Engineer: The target is antibiotic biosynthesis monooxygenase from Pseudomonas: MIIPSAYCSTDADQPETPTHFALLIDIEVAPAQQPDIAERLGRYLEQLRELFHQAPGYLGAELRASEDGRHLLGCVHWRSREDWETTWDCGATRSELFSDSLLRLGARSIHFDSFLVAERLA

The starting minibinder is: HLSEEELEEIRRLRRKLEAIKRFMQRQDISGQILAMEIEDAIEDLSQGPDYRETYERAARVSKEYAEEHGIELDEEIEEILR

All structures and outcomes here are computed predictions, not measurements.

The first design is Met36→Leu/Gly48→Asp. Binder Met36, in helix 2, rests against target Tyr44, Gln47, Leu48 and Leu51, while loop residue Gly48 has no steady partner. Is the pair predicted to harm or help the complex?

Analyst: Neither, so the start remains the running best. Leucine keeps the same neighbours, and aspartate forms a salt bridge with target Arg104, without net benefit.

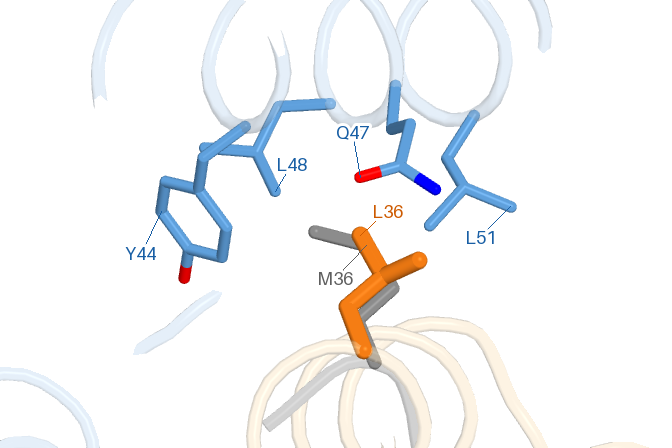
Met36→Leu, with the old side chain gray, the new one orange, and target Tyr44, Gln47, Leu48 and Leu51 blue. The close-ups each come from a single predicted structure, whose polar contacts are dashed; the text counts only contacts that most of the models share.

Engineer: Binder Asp40, in helix 2, grazes target Arg40, Tyr44 and Ser101, while the binder's loop Gln47 makes no lasting contact. True or false: Asp40→Met/Gln47→Lys weakens predicted binding.

Analyst: False, predicted binding strengthens, and both substitutions carry forward. Methionine packs against target Arg40, Tyr44, Phe98 and Ser101, while lysine sits near the like-charged target Arg40. Covering aromatic surface may explain the gain, though the substitutions come together.

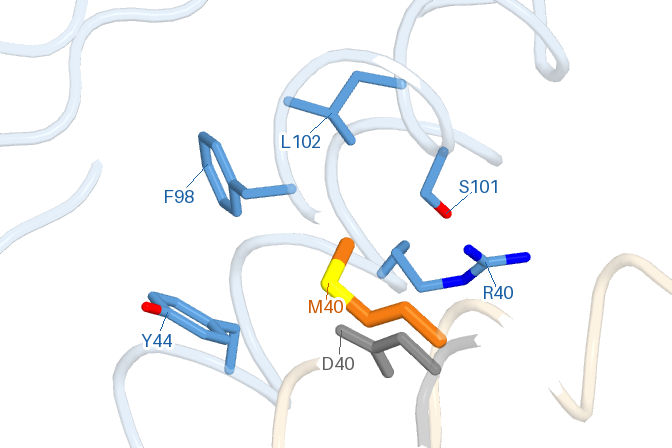
Asp40→Met beside target Arg40, Tyr44, Phe98 and Ser101.

Engineer: In helix 2, binder Ile33 touches target Leu51, Phe52 and Trp88, and Met36 touches target Tyr44, Gln47 and Leu48. Is Ile33→Phe/Met36→Asp predicted to improve on the running best?

Analyst: No, it is roughly equal and is dropped. Phenylalanine adds target Leu48 and Thr87, while aspartate hardly reaches its neighbours. The packing changes may cancel.

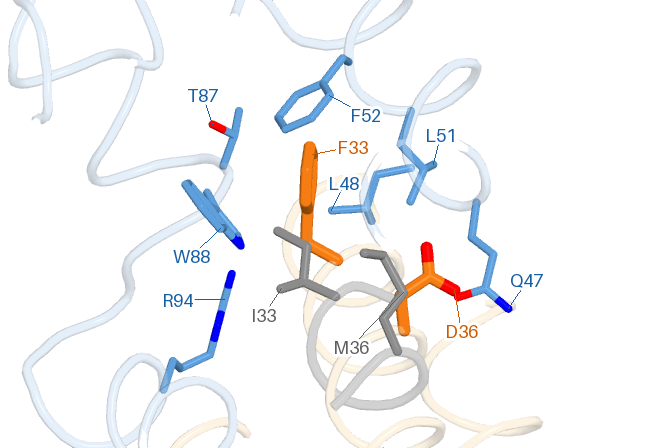
Ile33→Phe/Met36→Asp with target Leu48, Leu51, Phe52 and Trp88.

Engineer: Ile33→Ser/Glu43→Gln replaces that isoleucine and a helix 2 glutamate paired with target Arg40 and Arg43. Harmful or helpful?

Analyst: Roughly neutral in the prediction, so neither stays. Glutamine loses the salt bridges. Serine keeps target Phe52 and hydrogen-bonds to the target's Thr87 backbone, perhaps compensating.

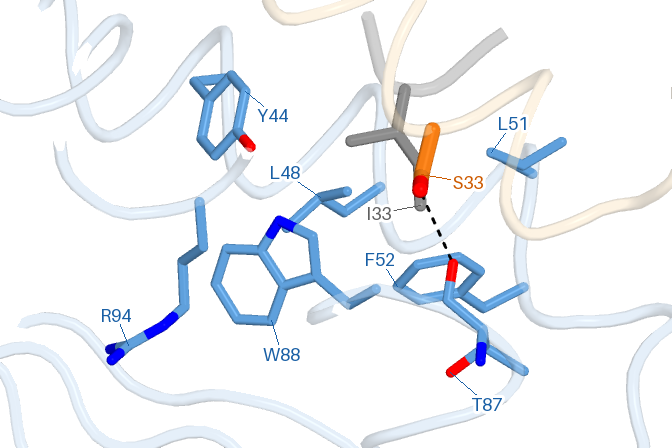
Ile33→Ser near target Phe52, Thr87 and Trp88.

Engineer: Binder Asp50, in the loop, forms a salt bridge with target Arg104. True or false: Asp50→Lys weakens predicted binding.

Analyst: False, it barely shifts, and Asp50 stays. Lysine only brushes the arginine, suggesting that this bridge contributes little.

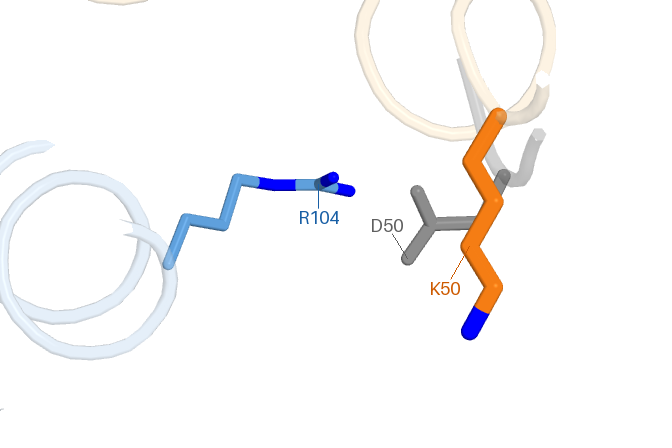
Asp50→Lys beside target Arg104.

Engineer: Binder Val61, in helix 3, touches target Thr93 and Leu97, while Met36 lies against target Tyr44, Gln47 and Leu48. Is Met36→Ser/Val61→Gly a predicted improvement?

Analyst: No, a step backward. Serine retains only target Tyr44, and glycine has no stable contact. Lost nonpolar packing or glycine loosening the helix could be responsible, but neither substitution is isolated.

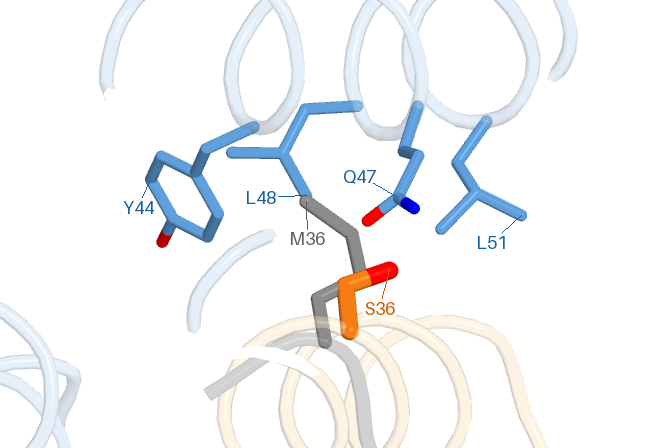
Met36→Ser with target Tyr44, Gln47, Leu48 and Leu51.

Engineer: Binder Ala58, in helix 3, sits against target Leu97. Does Ala58→Val harm or help?

Analyst: Neither, as modelled, so alanine stays. Valine only skims that leucine, so its extra bulk apparently adds no useful packing.

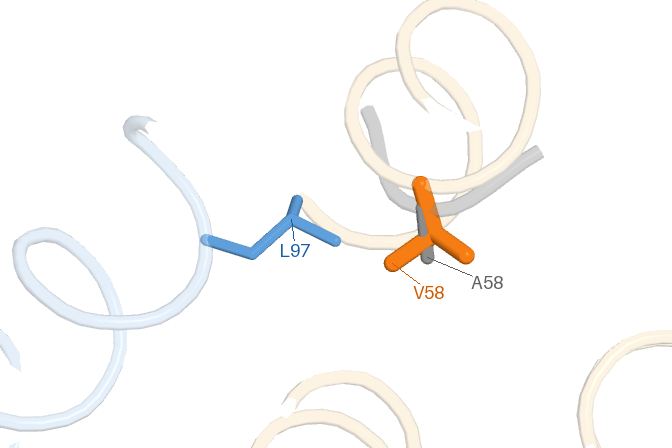
Ala58→Val beside target Leu97.

Engineer: Binder Met40 contacts target Arg40, Tyr44, Phe98 and Ser101. True or false: Met40→Glu weakens predicted binding.

Analyst: True. Glutamate gains a salt bridge with target Arg40 but loses the other contacts. This partly aromatic site seems to value a flexible nonpolar chain above a charge pair.

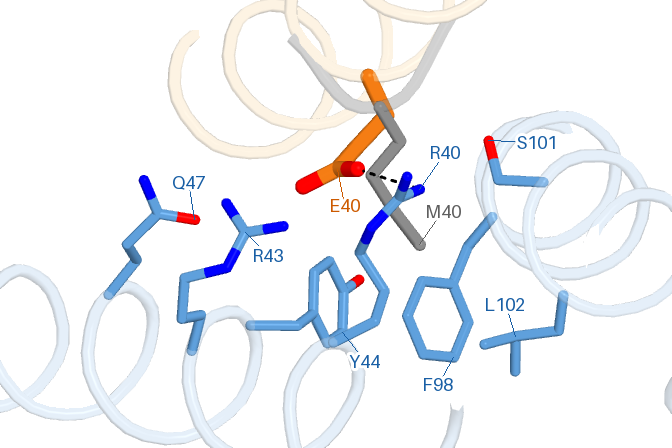
Met40→Glu among target Arg40, Tyr44, Phe98 and Ser101.

Engineer: The binder's loop Lys47 lies near target Arg40, another positive charge. Is Lys47→Tyr expected to beat the running best?

Analyst: No, they are about level, and lysine stays. Tyrosine grazes target Arg104 and Leu105. Any repulsion it relieves is probably minor.

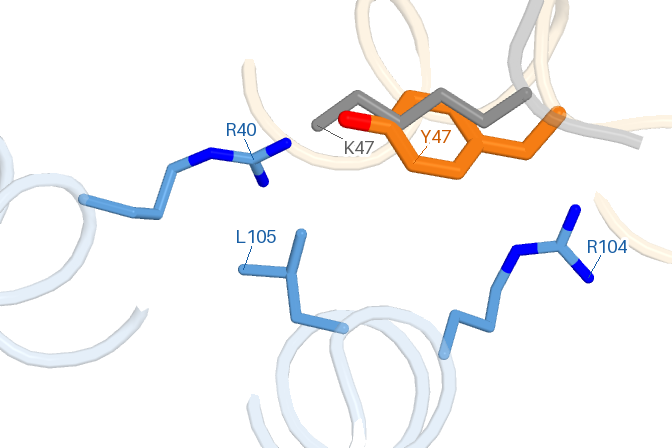
Lys47→Tyr with target Arg40, Arg104 and Leu105.

Engineer: Binder Glu37, in helix 2, hydrogen-bonds to target Tyr44 and packs against it, Arg94 and Leu97. Is Glu37→His harmful or helpful?

Analyst: Helpful in the prediction, giving a new running best. Histidine keeps the hydrogen bond and packs against target Tyr44, Leu97 and Phe98. A largely neutral ring probably suits these hydrophobic neighbours better than a carboxylate.

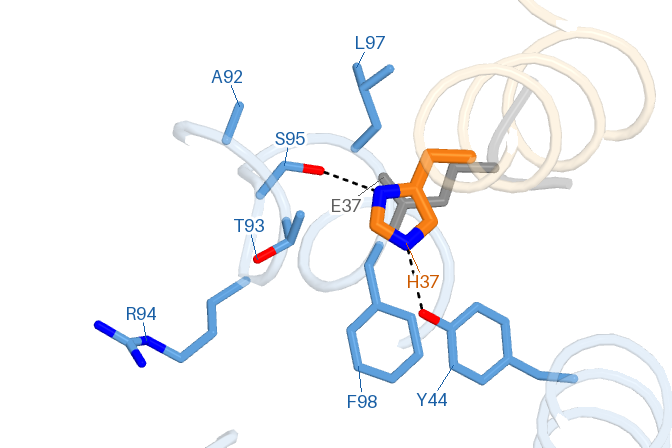
Glu37→His among target Tyr44, Arg94, Leu97 and Phe98.

Engineer: Binder Ser30, in helix 2, touches target Cys90, and Glu68, in helix 3, skims target Gly91 and Ala92. True or false: Ser30→Ala/Glu68→Arg weakens predicted binding.

Analyst: True. Alanine only brushes target Thr87, and arginine scarcely reaches target Gly91 and Thr93. The lost cysteine contact or the charge reversal may matter, but their effects cannot be separated.

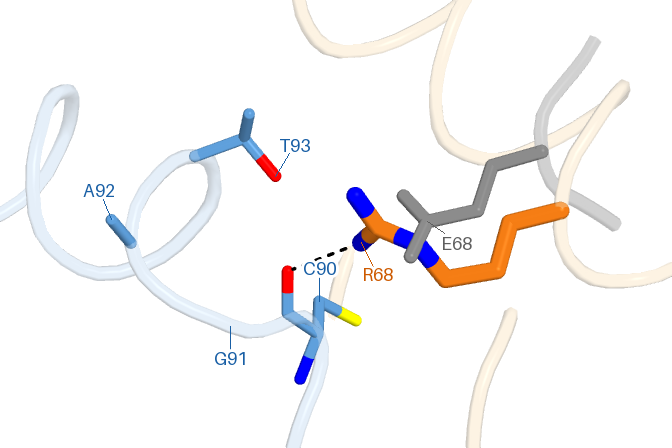
Glu68→Arg near target Gly91, Ala92 and Thr93.

Engineer: Binder Asp44, in helix 2, hydrogen-bonds to target Ser101, touches target Arg104 and lies near target Asp100. Binder Ala58 meets target Leu97. Is Asp44→Met/Ala58→Glu a predicted improvement?

Analyst: No, a large step backward. The binder cannot be placed reliably, so no contacts explain it. Putting a charge against leucine could be costly, but so could methionine's bulk.

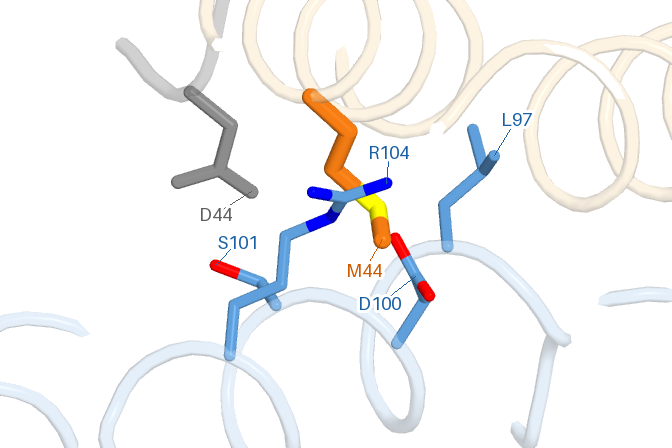
Asp44→Met laid onto the earlier design's pose, with target Leu97, Asp100, Ser101 and Arg104.

Engineer: Met36→Tyr changes the binder residue lying on target Tyr44, Gln47 and Leu48. Harmful or helpful?

Analyst: Predicted to be harmful. Tyrosine hydrogen-bonds to the target's Gln47 backbone and reaches its Leu51, but leaves its Tyr44. Binder Ile29 and Ile33 also lose contacts, suggesting that the bulky ring disturbs nearby packing.

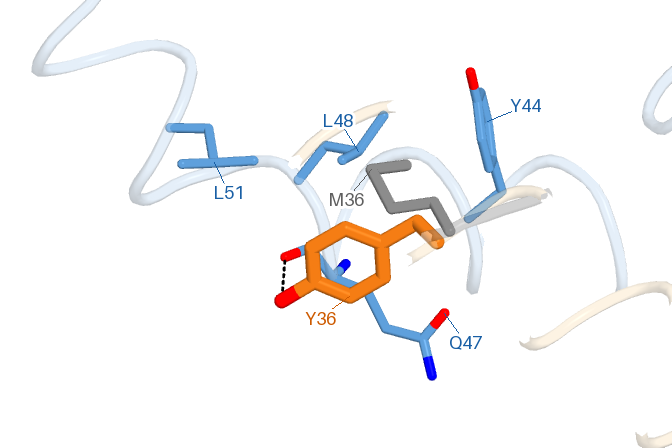
Met36→Tyr with target Tyr44, Gln47, Leu48 and Leu51.

Engineer: Binder Thr54, in helix 3, hydrogen-bonds to target Arg104. True or false: Thr54→Leu weakens predicted binding.

Analyst: False, it is expected to bind more strongly and becomes the running best. Leucine packs against that arginine, and binder Asp44 regains a salt bridge with target Arg40. Arginine's long hydrocarbon stem plausibly makes a good partner for leucine.

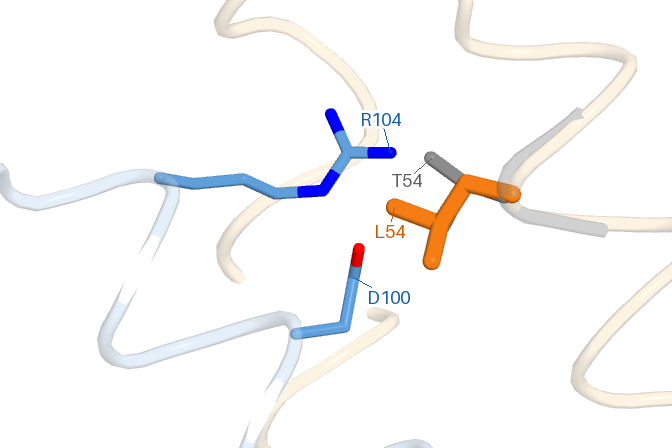
Thr54→Leu beside target Asp100 and Arg104.

Engineer: Binder Ile33 now touches target Phe52 and Trp88. Binder His37 packs against target Tyr44, Leu97 and Phe98, hydrogen-bonding to that tyrosine and the target's Arg94 backbone. Is Ile33→Val/His37→Glu predicted to do better?

Analyst: No, worse. Valine trades target Trp88 for Leu48, and glutamate loses target Phe98 and the backbone bond. Histidine's earlier gain makes its removal the likelier cause, though valine may contribute.

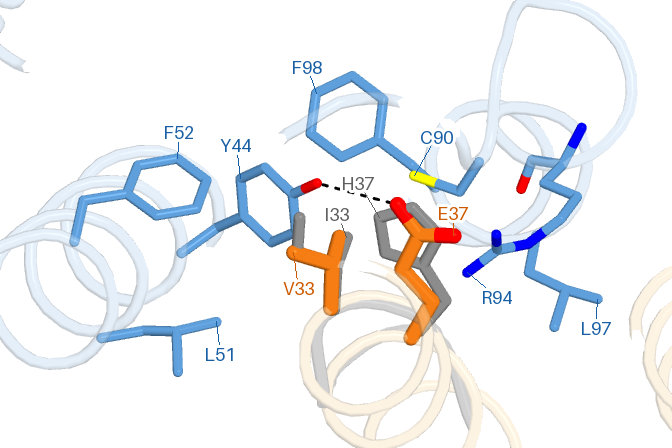
Ile33→Val/His37→Glu with target Tyr44, Phe52, Arg94 and Phe98.

Engineer: Binder Arg60, in helix 3, forms a salt bridge with target Glu96. Does Arg60→Ser harm or help?

Analyst: It harms the modelled complex. Serine makes no lasting contact, so this charge pair appears to matter.

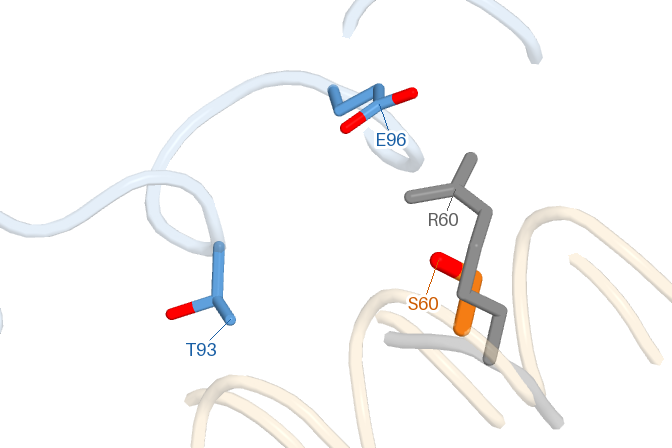
Arg60→Ser near target Thr93 and Glu96.

Engineer: Binder Asp44 pairs with target Arg40 and contacts target Ser101 and Arg104. Binder Arg57, in helix 3, bridges to target Glu96 and Asp100 and touches target Leu97, but lies near target Arg104. True or false: Asp44→Ala/Arg57→Leu weakens predicted binding.

Analyst: False, predicted binding strengthens, and both are kept. Alanine nestles against target Ser101, Arg104 and Leu105, and leucine against target Glu96, Leu97 and Asp100. Nonpolar packing and reduced repulsion may outweigh the lost salt bridges, though neither substitution can take the credit alone.

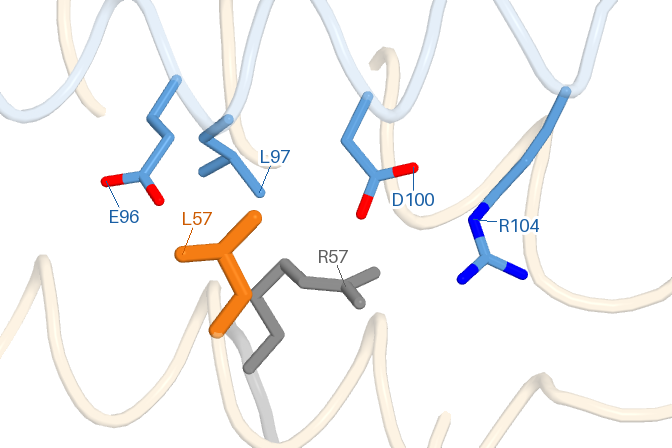
Arg57→Leu with target Glu96, Leu97, Asp100 and Arg104.

Engineer: Which design is best overall?

Analyst: The one carrying Glu37→His/Asp40→Met/Asp44→Ala/Gln47→Lys/Thr54→Leu/Arg57→Leu, predicted to be far better than the start: HLSEEELEEIRRLRRKLEAIKRFMQRQDISGQILAMHIEMAIEALSKGPDYRELYELAARVSKEYAEEHGIELDEEIEEILR

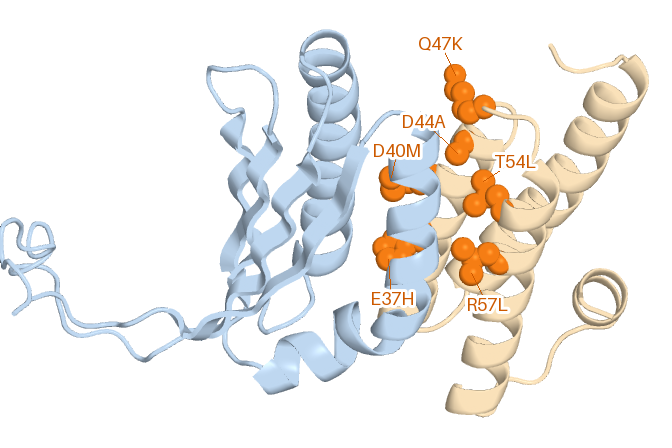
The final complex, with the target pale blue, the binder pale orange and side chains that differ from the start as orange spheres.

Engineer: What does this target want from a binder?

Analyst: The predictions favor a largely nonpolar face on helices 2 and 3. At its centre, binder position 37 prefers a ring that can hydrogen-bond, and position 40 a flexible hydrophobic chain, both meeting target Tyr44 and Phe98. Binder Ile29, Ile33 and Met36 cover the patch around target Leu48, Leu51 and Phe52, although positions 33 and 36 tolerate some paired changes.

Along the target helix from Glu96 to Leu105, they favor leucine at binder position 54, alanine at 44 together with leucine at 57, and a small nonpolar residue at 58. Binder Arg60 supplies a salt bridge worth keeping, whereas loop charges seem to matter little.

They disfavor glutamate at binder position 37 or 40, tyrosine at 36 and serine at 60. The combinations to avoid are Met36→Ser/Val61→Gly, Ser30→Ala/Glu68→Arg and especially Asp44→Met/Ala58→Glu.